Single swaps in a minibinder against the heat shock protein HspQ

The binder, an 80-residue helical miniprotein, covered a surface of Planctomycetota HspQ formed by loops and adjoining strands, where tyrosines and arginines lay beside a run of small residues. All structures and outcomes here came from a structure prediction model, and real binding may differ.

Target sequence: MRKVEGDSMTGGDDEIFDDLPRFVPGQLVRHRRYGYRGVVVDFDMRCQADDDWYRSNRTQPDRDQPWYHVLADGSSAVTYAAESSLEDDVISAPVRHPVVDRFFEPFDSGAGRYDRNDQPWQGWMQS

Starting binder sequence: QLYTTQDLMDAIYDLAAENPGLSKEELKETVRGFLEKLYENGQLDPSFPENFPINLAFMFRVVDHVYDHVAEERRRRRRQ

Here is the predicted structure of the unmutated complex.
Amino acid sequence: MRKVEGDSMTGGDDEIFDDLPRFVPGQLVRHRRYGYRGVVVDFDMRCQADDDWYRSNRTQPDRDQPWYHVLADGSSAVTYAAESSLEDDVISAPVRHPVVDRFFEPFDSGAGRYDRNDQPWQGWMQS
Amino acid sequence: QLYTTQDLMDAIYDLAAENPGLSKEELKETVRGFLEKLYENGQLDPSFPENFPINLAFMFRVVDHVYDHVAEERRRRRRQ
Repeated sequence: MRKVEGDSMTGGDDEIFDDLPRFVPGQLVRHRRYGYRGVVVDFDMRCQADDDWYRSNRTQPDRDQPWYHVLADGSSAVTYAAESSLEDDVISAPVRHPVVDRFFEPFDSGAGRYDRNDQPWQGWMQS
Repeated sequence: QLYTTQDLMDAIYDLAAENPGLSKEELKETVRGFLEKLYENGQLDPSFPENFPINLAFMFRVVDHVYDHVAEERRRRRRQ
């Protein structure tokens, strides 16, 4: 995660805050709190949910980290989860979701991931 | 008011945390009844229509994980 210049006085030593997200579209993830697995379809570099949604959740992970749109396996749900709430999925199996084939090429069983196609993500409709 | 998948998962967590005397099976039956009511009343926020058995199976997998997770949180808290 890259620092913005306005608040940093340190020269050259802060590239440890590079802004790269930990997960990428097509990667399989698992939610640490709820245990579901899924595939990342898109992400935001910080939480884009409105304050009402954010405050309504039982946990309030830091908004200033990447947040991921996830197609939850075995459901029609699309969830929105902070980077800190997710971990790598180790099952390496396809995700069963009605729209997975809309956004991805077929599952790559050798790589244990999906490859994103060109269909734009419309985003999770919030409030 | 529509319940999102996030709302349902939080409700499962709260039920497990607030009711340590419930067995996993009792928690699943409570979740089944709640989901039936939401489905019958049109209170689920659908991104895509899904049938009740599929959604229930997903929520049961969440119950399985959450039940164990809450029990571990109680053990960790007692050791603080």

At the start, binder helix 1 lay against target R33, Y34, Y36, N57, R58 and A77. Helix 3 met the target's R32–Y36 stretch and the segment from A72 to S75. Each mutant carried one swap in the binder and was compared with the incumbent, the best design up to that point.

1. H65N changed a helix 3 histidine that hydrogen-bonded to the backbone of target R32 and packed against target Y34 and G35. The swap was predicted to weaken binding greatly, and the mutant could not be placed reliably on the target. Asparagine can also form hydrogen bonds, but it probably lacked the reach and flat ring needed to bond and pack at once.

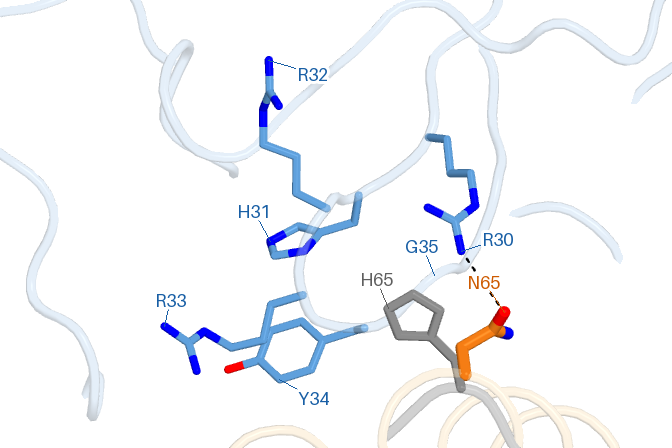
H65N beside target R32, Y34 and G35, with the old side chain in gray, the new one in orange and target residues in blue. In every panel, a dashed line is a polar contact in that particular model; some don't hold up in repeat predictions, and the text doesn't count them.

2. F58Y added a hydroxyl to the helix 3 phenylalanine that rested on target Y36, A72 and S75. A much weaker binder was expected. The mutant docked differently, with Y58 against target L20, P21, V24, P25 and F43 and hydrogen-bonded to the P21 backbone. The original site may have had no room or polar partner for the hydroxyl.

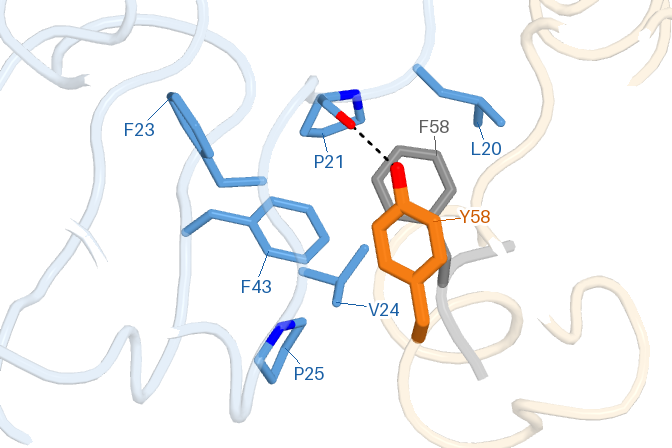
F58Y with target L20, P21, V24, P25 and F43, the old binder being laid onto the new pose.

3. R61N shortened a helix 3 arginine that hydrogen-bonded to the backbone of target D73 while lying near the like charge of target R96. Binding was predicted to weaken. N61 kept no consistent contact with the target, which suggested that reaching the backbone was worth more than relieving the repulsion.

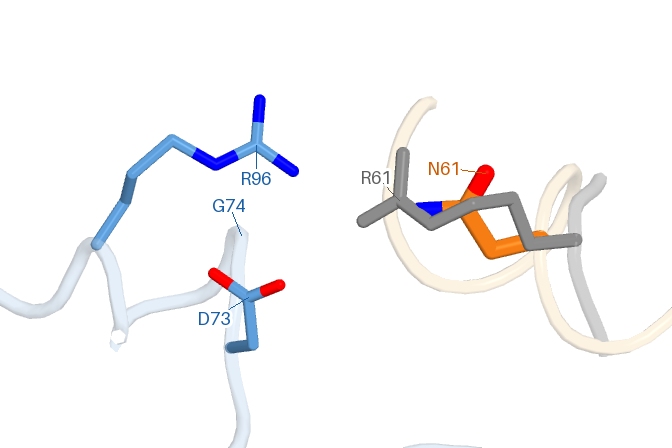
R61N with target D73, G74 and R96.

4. V62M lengthened a helix 3 valine that only grazed target Y34. This mutant was expected to be a far weaker binder, and no dependable binding mode emerged. Lying between binder F58 and H65 on the same helical face, the position may have been too confined for methionine.

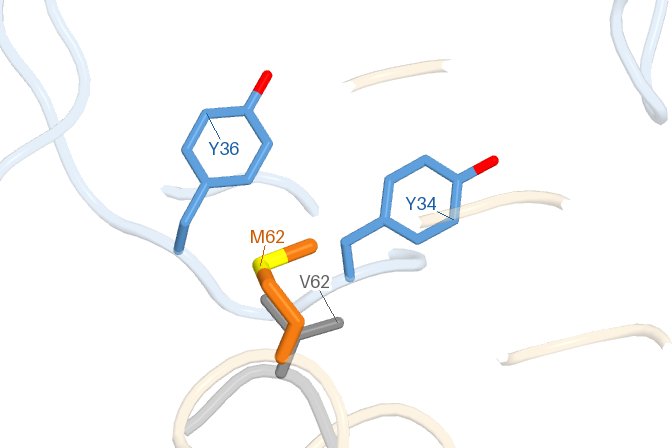
V62M near target Y34 and Y36, with the mutant laid onto the earlier design's pose.

5. D10A removed the carboxylate of a helix 1 aspartate that hydrogen-bonded to target Y34 and to the backbone of target R58, and also packed against that arginine. Predicted binding weakened sharply, and the docking became uncertain. A methyl group cannot accept hydrogen bonds, so helix 1 had probably lost a polar anchor.

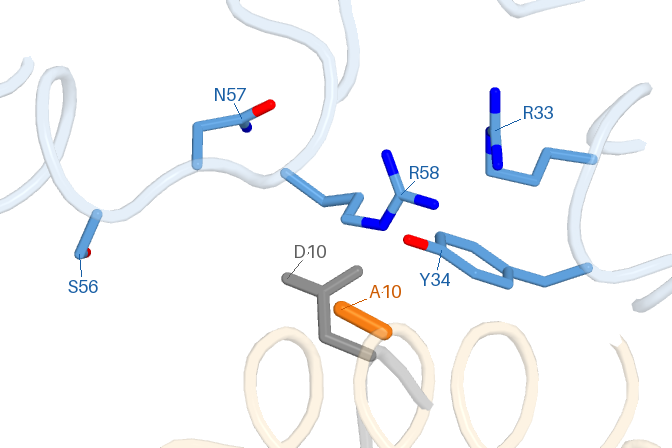
D10A with target Y34, N57 and R58.

6. E50Q neutralized a helix 3 glutamate that made only glancing contact with target S76. The swap was predicted to weaken binding substantially. Q50 had no lasting target contact, but so small a local difference did not explain so large an effect.

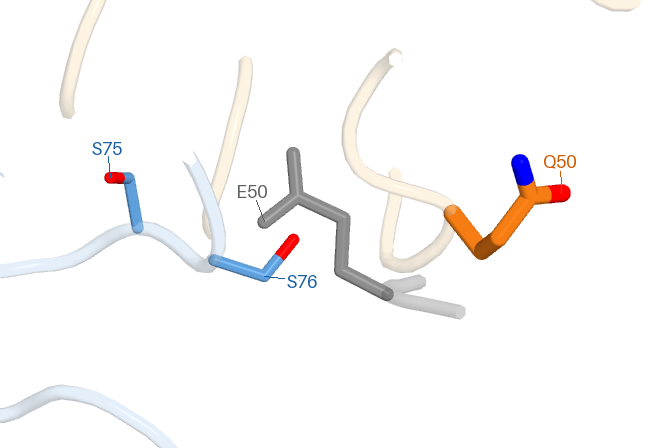
E50Q near target S75 and S76.

7. D10Q put a longer, neutral amide in place of the aspartate bonded to target Y34 and the target R58 backbone. The mutant was expected to bind much more weakly, and its position on the target was unresolved. Taken with D10A, this implied that the site needed aspartate's short reach, its negative charge or both, and that polarity alone was insufficient.

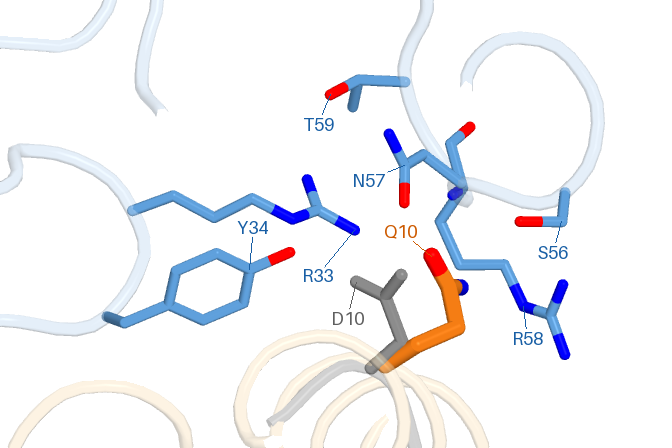
D10Q near target Y34, N57 and R58, with the mutant laid onto the earlier design's pose.

8. Y3A trimmed a tyrosine in the binder's N-terminal loop that had no regular contact with the target. It was predicted to strengthen binding greatly, and the mutant became the incumbent. A3 also stayed clear of the target, but contacts changed elsewhere. Binder Q6 gained packing on target W53 and a hydrogen bond to target N57, and binder N55 bonded to the backbone of target S76, while binder R61 lost its bond to the target D73 backbone. Removing the bulky ring may have let the helices settle better, although any such effect was indirect.

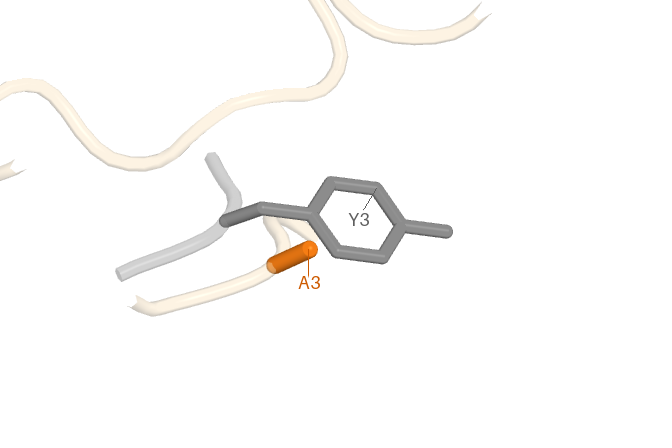
Y3A, with no target residue close enough to be drawn.

9. A17V, made on the Y3A background, enlarged a helix 1 alanine that lay away from the target. The expected result was a far weaker binder. V17 likewise formed no stable contact, and the hydrogen bond from binder Q6 to target N57 disappeared. Branched valine suits helices less well than alanine and may have disturbed the fold; the contacts alone did not account for the drop.

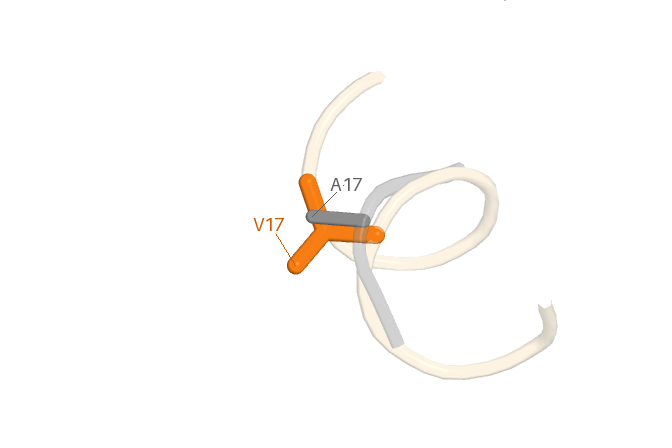
A17V, with no target residue near enough to appear.

10. F48V reduced a helix 3 phenylalanine that just brushed target S76. This was predicted to weaken binding. V48 no longer reached the target, binder N55 lost its hydrogen bonds to the side chain and backbone of target S76, and binder Q6 lost its bond to target N57. Binder R61 regained the target D73 backbone. The ring may have supported the start of helix 3, holding N55 in position.

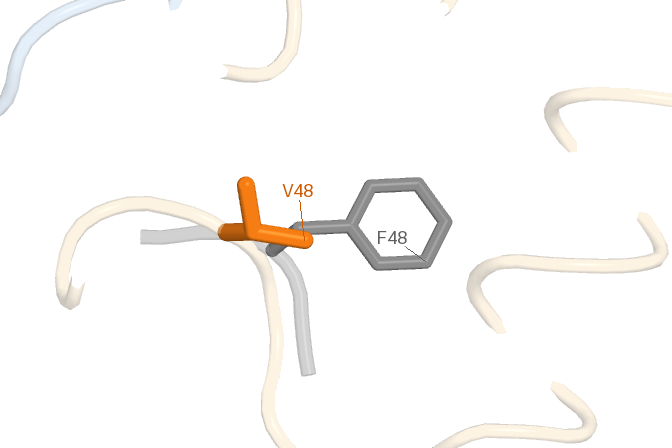
F48V, with no target residue within drawing range.

11. D10V placed a branched hydrophobic residue where aspartate had linked target Y34 and R58. A large weakening of binding was predicted. The binder shifted, leaving V10 in faint contact with target F17, and the hydrogen bonds from binder Q6 to target Y34 and from binder H65 to the target R32 backbone were lost. As with alanine and glutamine, the missing carboxylate seemed to unsettle the wider interface.

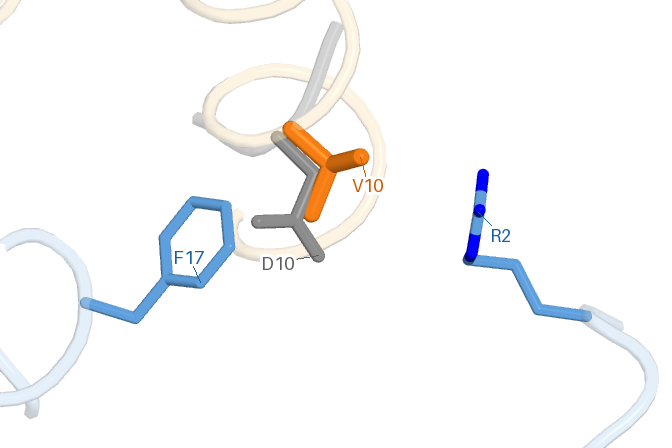
D10V with target R2 and F17, the old binder being laid onto the new pose.

12. F58S exchanged the ring lying on target Y36, A72 and S75 for a small polar side chain. The mutant was expected to be a much weaker binder, and it found no well-defined placement. Serine presumably left this patch unfilled, whereas tyrosine had added a group that the patch could not accommodate.

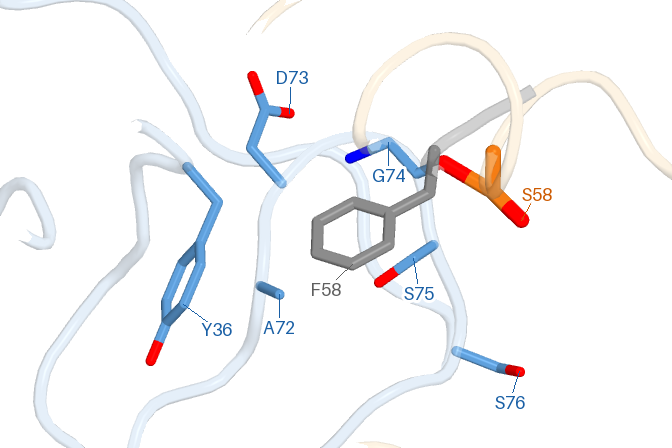
F58S with target Y36 and the segment from A72 to S76.

13. M9N altered a helix 1 methionine that packed against target Y34 and Y36. Binding was predicted to weaken severely, with no trustworthy arrangement of the complex. Methionine's flexible, nonpolar chain fits well against aromatic rings, and a shorter polar amide probably could not cover them.

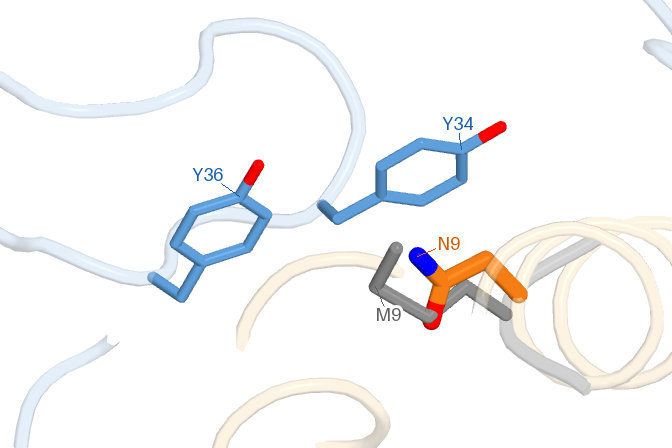
M9N near target Y34 and Y36, with the mutant laid onto the earlier design's pose.

14. P49A replaced a proline early in helix 3 that had no persistent target contact. The mutant was expected to be a stronger binder and became the incumbent, carrying Y3A and P49A forward. A49 remained out of contact, and binder Q6 lost its hydrogen bond and packing with target N57, so the contacts did not explain the gain. Alanine restores a backbone NH and may have made the helix more regular.

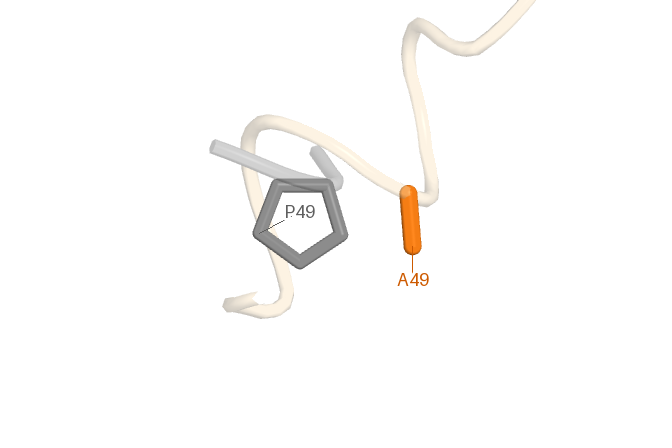
P49A, with no target residue close enough to be shown.

15. D45S removed a charge from a binder loop residue that did not regularly touch the target. Predicted binding was essentially unchanged, and the incumbent was retained. S45 made marginal contact with target S127, the last residue of the chain, which apparently contributed little.

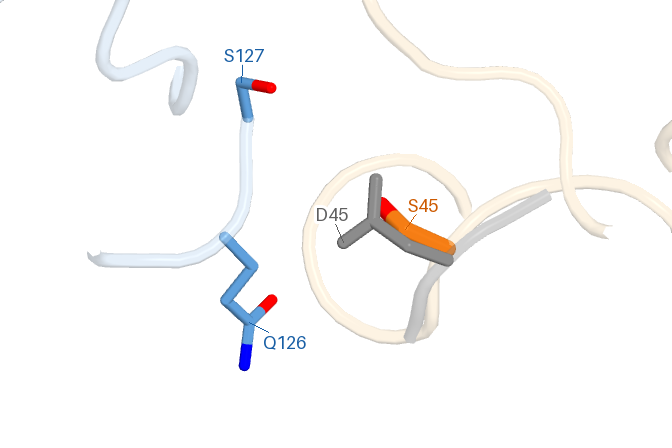
D45S near target Q126 and S127.

16. F58M substituted a flexible hydrophobic chain for the ring, which in the incumbent packed on target Y36, A72, G74 and S75. The swap was predicted to weaken binding greatly. M58 kept Y36, A72 and S75 but not G74, and binder D10 lost its bond to the target R58 backbone. New hydrogen bonds from binder N51 to target S76 and from binder R61 to the target D73 backbone did not compensate, nor did packing of binder V62 on target Y34. Together with the tyrosine and serine mutants, this pointed to a need for phenylalanine's particular flat, nonpolar shape.

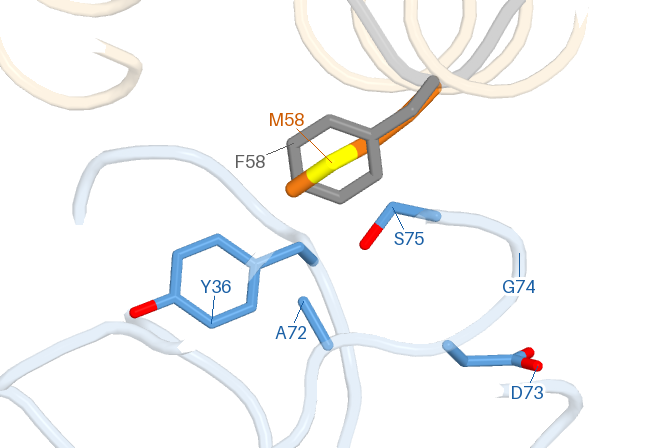
F58M with target Y36, A72, G74 and S75.

17. R61K kept the positive charge of an arginine that now hydrogen-bonded to the backbone of target G74, still near target R96. A weaker binder was expected. K61 held no consistent target contact, although binder Q6 gained packing on target N57 and binder V62 on target Y34. Since asparagine had also lost contact here, the long reach and hydrogen-bonding guanidinium of arginine probably mattered more than charge alone.

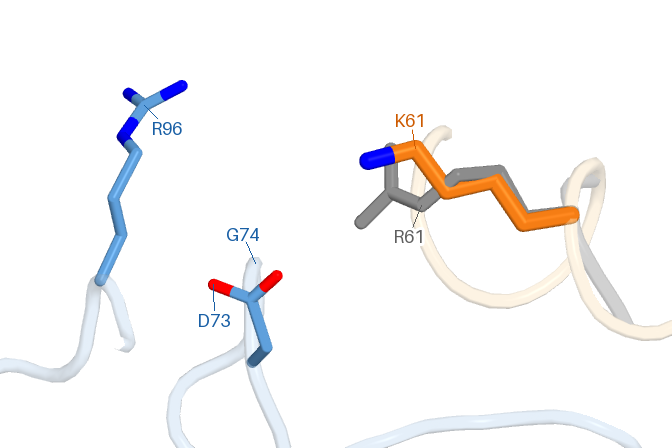
R61K with target D73, G74 and R96.

18. Q6E introduced a negative charge at a helix 1 glutamine that hydrogen-bonded to target Y34 and packed on target W53. The mutant was expected to bind about as well as the incumbent, and the swap was not kept. E6 still packed on W53, added target T79, and hydrogen-bonded to the backbone of target Y80 instead of to Y34. One polar contact appeared to have been traded for another of similar value.

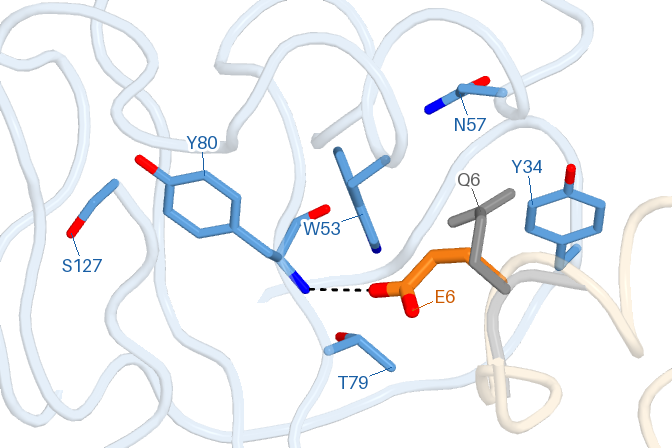
Q6E with target Y34, W53, T79 and Y80.

The best design overall combined Y3A and P49A. It had a confidently modelled interface and was expected to be a much stronger binder than the starting design.

Final binder sequence: QLATTQDLMDAIYDLAAENPGLSKEELKETVRGFLEKLYENGQLDPSFAENFPINLAFMFRVVDHVYDHVAEERRRRRRQ

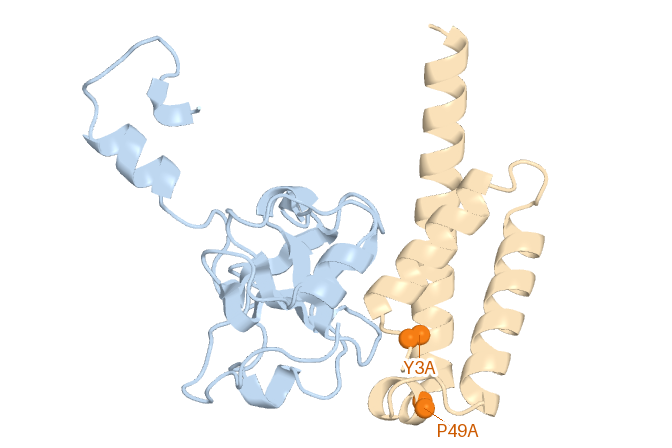
The whole final complex, with the target in pale blue, the binder in pale orange and the side chains that differ from the start as orange spheres.

The predictions favored a binder that enclosed target Y34 and Y36 between helices 1 and 3. On helix 1, this called for a long nonpolar side chain at position 9, against the tyrosines, and a short carboxylate at position 10, bridging target Y34 and the target R58 backbone. On helix 3, it called for phenylalanine at 58 over target Y36, A72, G74 and S75, arginine at 61 to reach the backbone of the target's D73–G74 loop, and histidine at 65 against target R32, Y34 and G35.

Other contacts in the final model were not tested directly. Binder T5 packed on target A77, Y13 on target R33, V66 on target Y34, I54 on target S75 and N51 on target S76. Binder D14 formed a salt bridge with target R58, and binder S47 and N55 hydrogen-bonded to target S76.

Away from the main contacts, the predictions favored alanine at binder positions 3 and 49, and tolerated glutamate at 6 and serine at 45. They disfavored every replacement tried at 9, 10, 58, 61 and 65, however conservative, along with added bulk at 17 or 62, loss of the ring at 48 and loss of the charge at 50. Residues that scarcely touched the target therefore could not be assumed free to change.